# Reading a minibinder's interface, swap by swap

The starting design is a 75-residue minibinder with four helices. It sits mainly against one helix of its target, a TonB C-terminal domain-containing protein from Fluviicola. All structures and binding outcomes here are computed, and none has been checked by experiment.

Target sequence: MKKLFLLALTFFSYSNADSQVLSGTLIDSDRKLLTKDASFVFTNAIEGVIVVELAVNREGKVTATKIIGEQSTIKSTPSKIKAENSAKKLTFTAGTRYAPFEHVLVKYTYKKTATN

Starting design: MEEVEELFRSLLRIALGSPLWKEVVEEYRDLLENLSLEEKLEVYRAVMAMEGLDEEEEERGFREVLERIARRRAQ

This is the structural model for those sequences.
């Protein structure tokens, strides 16, 4: 068994659903998500999560995205496309002091539609 | 226009990562490489409308939109 186990051990620092920016060199640089109305929760017939790795430039713009399959539970291709499209629109703190690009993981949560 | 091309490119990249959808992409490669802008939009809309279906139904729907375009071109 791989000892990557224990990225899960850092989950004690996780927070509610609003705090879906997980980890990465961008976080180590103390950069913040600037997108105020970003949605990290979708409602759908399926439940699960999609984790996306972003490359962010000095201007705070997302320049590349990658679905992290081993941290994602959803297999739906349309759902993956939706998550990636949303991630491409995120913006982060800008600054000339940062590396030319930095990486960050974000988590999108799919919750089942309530049927009361 | 440039946005549609990017959306379609992302769709294909993600599709190639799916075992089921990869087979469809390979089968319809010539068609996919020659789609018009309007046809790319048609594919994208059809795919996004399938969100929430199970994986087999999603793959079938992807195949069906491509088959529809191919049949239309053959006329």

The binder's Leu11, Ile14, Trp21, Val47 and Met48 cover a patch centred on the target's Pro78 and Ile81. On one side, the binder's first helix offers Arg13 to the target's Glu84 and Ser10 to its Lys88. On the other, binder Glu51 reaches from a loop to the target's Asn44, Ser79 and Lys82, while Glu58, in the fourth helix, hydrogen-bonds to the target's Ser76 and the backbone of its Thr77.

Each step changes the running best, initially the starting design, and is compared with it. Every swap is in the binder.

## Step 1

What does E6K do in the first helix?

Prediction: The swap is expected to be neutral, and the starting design stays. Glu6 only grazes the target's Lys88, and Lys6 finds no lasting partner. Reversing a charge probably matters little when the side chain is so loosely engaged.

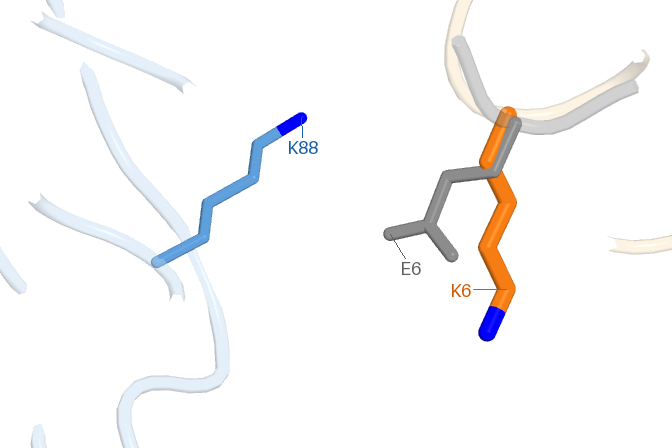
E6K beside target Lys88, with the old side chain gray, the new one orange and target residues blue. In every panel, a dashed line is a polar contact in that particular model; only those that persist from model to model count as bonds in the text.

## Step 2

How does the design respond to S10Y, I14H, W21H and E51Y together?

Prediction: The set is predicted to be strongly deleterious and is dropped. No reliable binding arrangement emerges, so only the old contacts can guide us. Ile14 rests on the target's Lys80, Ile81 and Glu84, and Trp21 on its Thr77 and Pro78. Histidine makes both positions more polar, while the tyrosines add bulk where Ser10 and Glu51 form hydrogen bonds. Any of these could contribute.

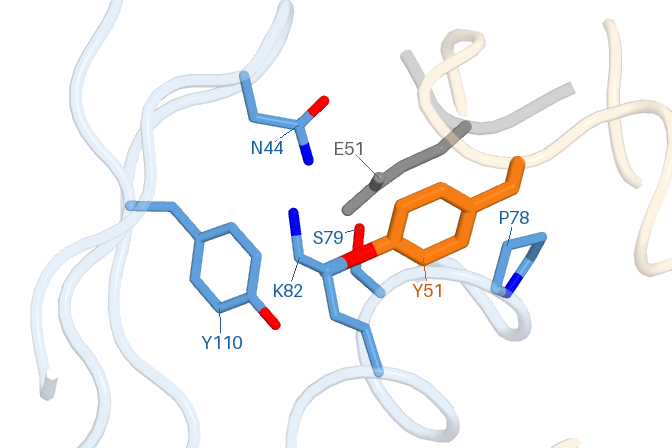
E51Y with target Asn44, Pro78, Ser79, Lys82 and Tyr110.

## Step 3

What happens with L7F, in the first helix?

Prediction: Predicted affinity is essentially unchanged, so the swap is not kept. Leu7 brushes the target's Asn85, and the larger Phe7 lies against it. There appears to be room for a ring, but this closer contact with a polar residue brings no evident gain.

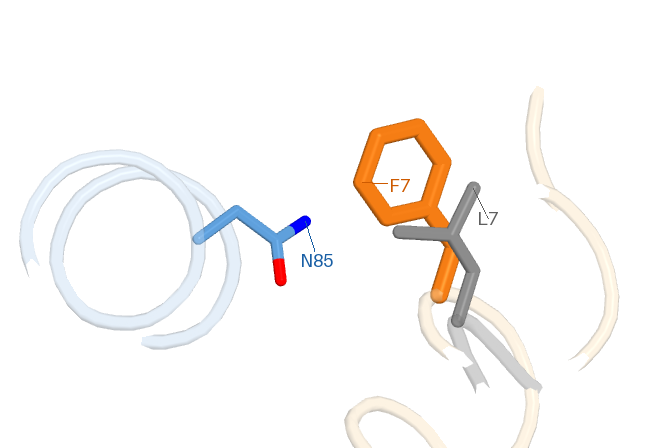
L7F with target Asn85.

## Step 4

What follows from combining R13M, V47L, M48V and E51Y?

Prediction: Predicted affinity decreases sharply, and the starting design remains the running best. The complex cannot be modelled with confidence. Methionine cannot keep Arg13's salt bridge to the target's Glu84, and the third-helix swaps reshape the side chains covering its Pro78. E51Y recurs from step 2, but it is never tried alone and cannot be singled out.

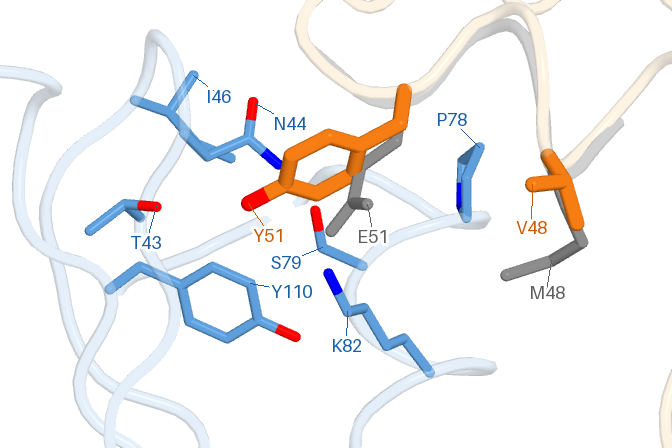
E51Y and M48V, laid onto the earlier design's pose, near target Asn44, Pro78, Ser79 and Lys82.

## Step 5

How do E6K, R45E, E51P and L53E affect the design?

Prediction: The combination is expected to help, and all four swaps enter the running best. Glu51 gives up its side-chain bonds to the target's Asn44, Ser79 and Lys82. In their place, the backbones of binder Pro51 and Gly52 hydrogen-bond to the backbones of target Ala45 and Ile46, respectively. Binder Met50 settles on the target's Pro78 as Met48 leaves it, and Glu53 lightly meets the target's Ala45, Ile46 and Ser76.

Proline restricts backbone motion, so it may hold the loop in a shape suited to this pairing. Binder Lys6 and Glu45 have no persistent target partners, which points toward the loop swaps without isolating either.

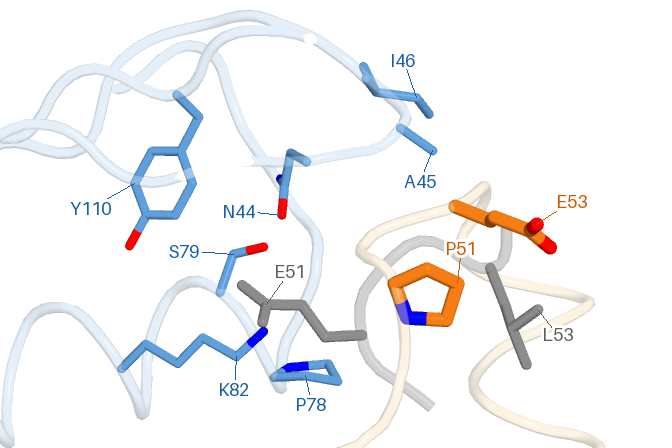
E51P and L53E near target Asn44, Ala45, Ile46, Ser79 and Lys82.

## Step 6

What is the effect of pairing L7A with I14F?

Prediction: The pair is predicted to improve binding and is carried forward. Phe14 keeps the old contacts with the target's Lys80, Ile81 and Glu84 and also reaches Ile67 on a neighbouring strand. Ala7 loses its slight contact with the target's Asn85, and binder Ser10 switches its hydrogen bond from Lys88 to Glu84. The ring's longer nonpolar reach is a plausible source of the gain, though neither swap is tested alone.

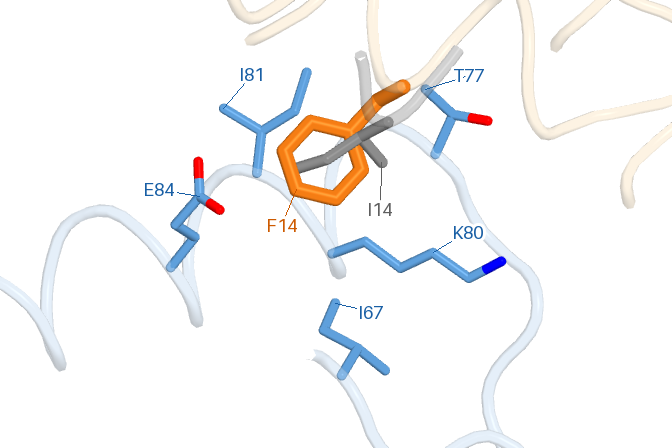
I14F with target Ile67, Lys80, Ile81 and Glu84.

## Step 7

Where do A7F, R9E and F14I take the design?

Prediction: Predicted affinity increases, and this becomes the running best. Phe7 leans on the target's Ile81 and Asn85, which alanine did not reach. Where Arg9 had no regular partner, Glu9 forms a salt bridge with the target's Lys88, despite lying near the like-charged Glu84. Binder Glu3 pairs with the target's Lys89, and the backbone of Lys6 bonds to its Lys88.

The restored Ile14 no longer reaches the target's Ile67, and binder Tyr44 and Gly52 lose their hydrogen bonds to Asn85 and Ile46. The gains along the first helix seem to outweigh these losses, but the credit belongs to the set.

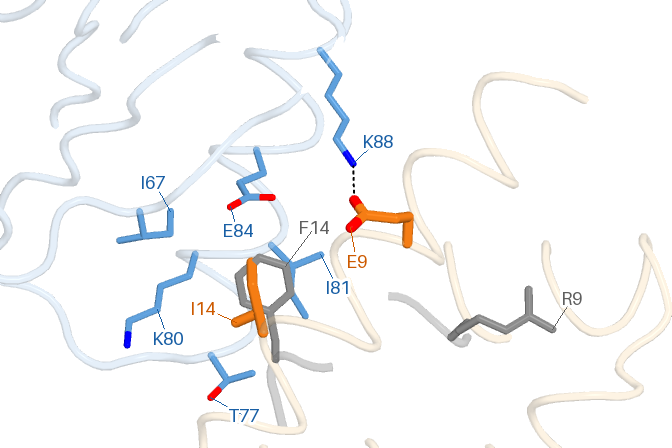
F14I and R9E with target Ile67, Ile81, Glu84 and Lys88.

## Step 8

What does E58D do in the fourth helix?

Prediction: This swap is predicted to be beneficial and joins the running best. Aspartate keeps the charge on a shorter side chain, staying against the target's Pro78 but losing the hydrogen bond to its Ser76. Meanwhile, binder Glu55 gains hydrogen bonds to the side chain and backbone of the target's Thr77. Binder Glu3 loses its salt bridge to Lys89, and Pro51 its backbone bond to Ala45.

The shorter residue may let Glu55 settle at the start of the target's helix, where exposed backbone NH groups and the helix dipole suit a negative charge.

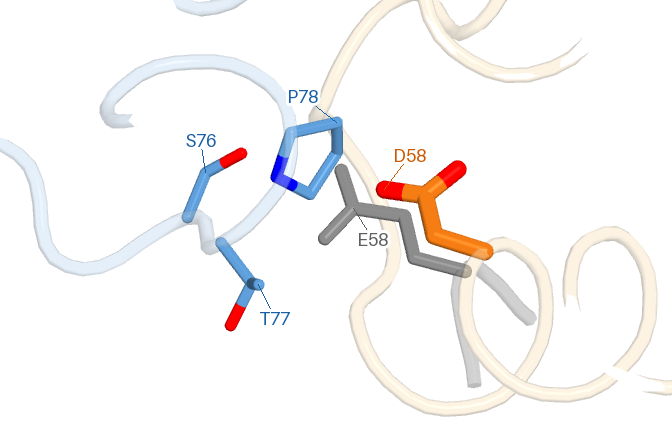
E58D with target Ser76, Thr77 and Pro78.

## Step 9

How does the design fare with E3K, A15M, G52V and D58N?

Prediction: These swaps are expected to hurt badly and are discarded. The binder's placement becomes uncertain. Gly52 lies close to the target's Ile46, Ser76, Pro78 and Ser79, and Ala15 close to its Thr77, so larger side chains could crowd either spot. E3K also puts a positive charge near the target's Lys89, and D58N removes a negative one beside its Pro78. The causes cannot be separated.

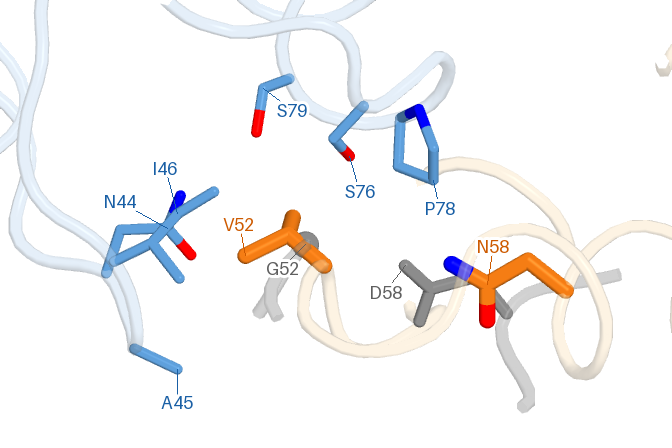
G52V and D58N near target Ile46, Ser76, Pro78 and Ser79.

## Step 10

What comes of F7Y, A15T and D58S?

Prediction: The trio is predicted to impair binding severely, so the running best stands. Tyr7 contacts the target's Asn85 and Lys89 but leaves Ile81, as does binder Trp21. Binder Ser10 also eases away from the target's Glu84. Thr15 skims the target's Thr77 and Ile81, Ser58 stays on its Pro78, and the backbone of Gly52 gains a bond to its Ser76. Less cover over Ile81 and the missing charge at binder position 58 may both matter, though these modest shifts do not fully explain so large a drop.

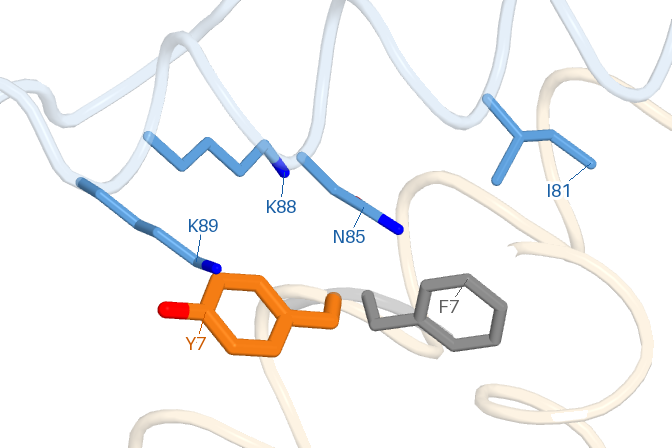
F7Y with target Ile81, Asn85, Lys88 and Lys89.

## Step 11

What if R13Y, M50Q, P51L and E55L are made together?

Prediction: Predicted affinity decreases steeply, and none is kept. No dependable model of the complex results. In the running best, Arg13 bonds to the target's Glu84 and Thr65 backbone, Met50 covers its Pro78, Pro51 pairs with its Ile46 backbone, and Glu55 bonds to its Thr77. The swaps remove charges, make a nonpolar contact polar and loosen the loop, probably disturbing several anchors at once.

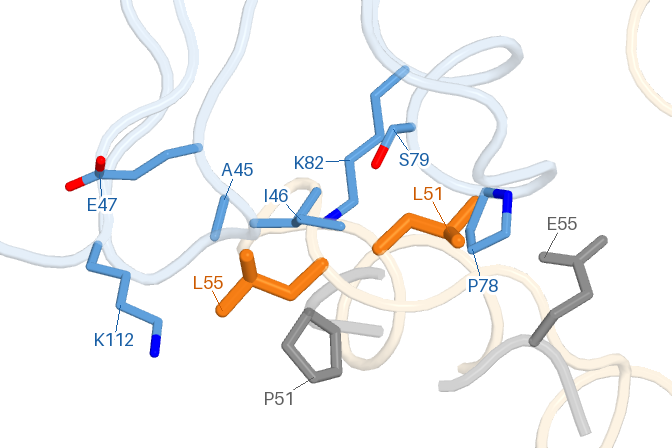
P51L and E55L, laid onto the earlier design's pose, near target Ala45, Ile46, Pro78 and Ser79.

## Step 12

How do E9P and M50E play out?

Prediction: The pair is expected to be highly deleterious and is set aside. The binder has no trustworthy position on the target. Proline removes Glu9's salt bridge to the target's Lys88 and tends to disrupt a helix. Glutamate puts a charge where Met50 lies on the target's nonpolar Pro78. Either could be responsible.

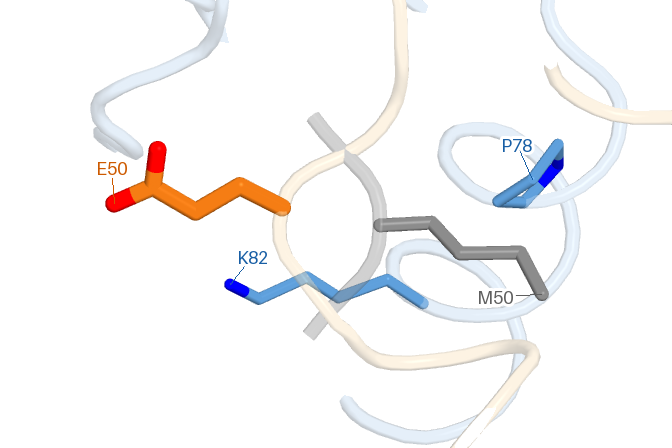
M50E with target Pro78 and Lys82.

## Step 13

What do K6I, L11F, R13M and V47K do as a group?

Prediction: They are expected to hurt greatly, leaving the running best unchanged. The modelled arrangement is unreliable. V47K brings a charge to a position that covers the target's Pro78 and Ile81, and L11F adds bulk against that same isoleucine. R13M removes the partner of the target's Glu84, while K6I alters a residue resting on its Lys88. No single swap can be blamed.

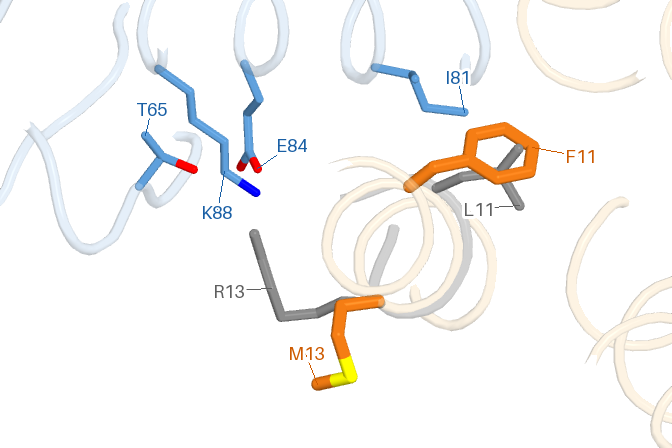
R13M and L11F, laid onto the earlier design's pose, with target Thr65, Ile81, Glu84 and Lys88.

## Step 14

What does L11Q do on its own?

Prediction: It is predicted to impair binding drastically and is rejected. This swap alone leaves no credible docked structure. Leu11 sits against the target's Ile81, and glutamine is similar in size but carries a polar amide that is costly to bury. The position probably needs a well-fitting nonpolar side chain, for the interface, the binder's own fold or both.

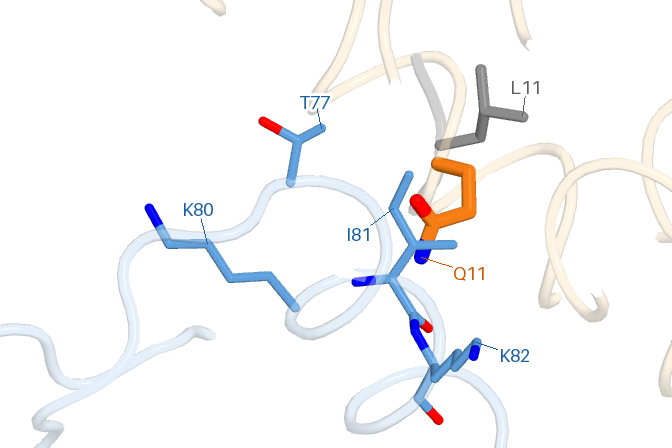
L11Q, laid onto the earlier design's pose, with target Thr77, Lys80, Ile81 and Lys82.

## Step 15

What results from S10D, I14G, P51E and G61R?

Prediction: Predicted affinity decreases heavily, and the swaps are dropped. How the binder would sit is unclear. Glycine removes Ile14's contact with the target's Lys80, Ile81 and Glu84 and tends to weaken a helix. Aspartate could repel the target's Glu84, to which Ser10 hydrogen-bonds. P51E restores the starting residue at the cost of proline's rigidity, while Gly61 has no stable target contact to lose. Their separate effects are unknown.

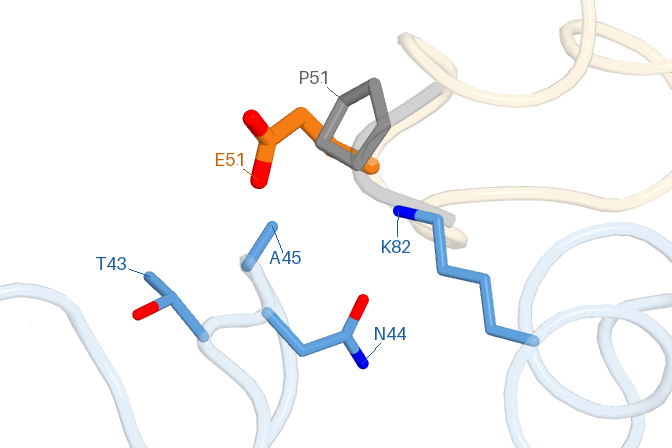
P51E with target Thr43, Asn44, Ala45 and Lys82.

## Step 16

What is the effect of E55Q in the fourth helix?

Prediction: The swap is predicted to be deleterious, though less so than L11Q, and is not kept. Gln55 loses Glu55's hydrogen bonds to the target's Thr77 and merely grazes its Lys75. A new bond from the backbone of binder Gly52 to the target's Ser76 does not appear to compensate. Glutamine has nearly the same shape as glutamate, which suggests that the charged carboxylate is what suits this helix end.

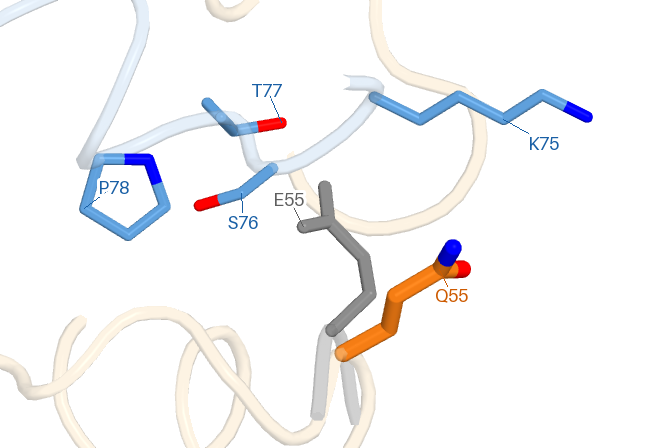
E55Q with target Lys75, Ser76, Thr77 and Pro78.

## The resulting design

The best design overall comes from step 8. It differs from the start by E6K, L7F, R9E, R45E, E51P, L53E and E58D. It is predicted to bind far better than the starting design, and its interface is modelled with confidence.

Final design: MEEVEKFFESLLRIALGSPLWKEVVEEYRDLLENLSLEEKLEVYEAVMAMPGEDEEEDERGFREVLERIARRRAQ

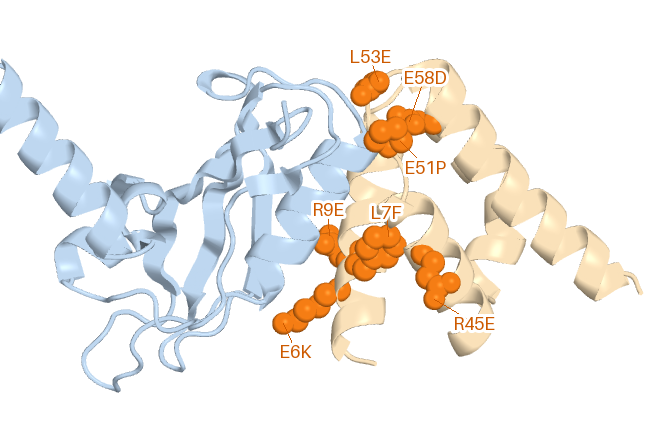
The whole final complex, with the target pale blue, the binder pale orange and side chains that differ from the start shown as orange spheres.

## What this target wants from a binder

The predictions favor nonpolar cover over the target's Pro78 and Ile81, supplied by binder Phe7, Leu11, Ile14, Trp21, Val47 and Met50. Leu11 has the most direct support. Position 14 accommodates isoleucine or phenylalanine, and Phe7 appears in an improved design although it is neutral alone in the starting one.

Around that patch, they favor matched polar partners. Binder Glu55 bonds to the target's Thr77, helped, it seems, by the short acidic Asp58. Arg13 pairs with the target's Glu84, Glu9 with its Lys88, and Ser10 bonds to both. The favored loop has Pro51 and Gly52 and meets the target's Ile46 backbone to backbone. Support for the loop and these first-helix partners comes only from contacts and grouped swaps.

The predictions argue most clearly against a polar side chain at binder position 11 and against neutralizing Glu55. More tentatively, they discourage charges on the nonpolar patch, extra bulk in the loop, losing Arg13, and proline or glycine in the first helix.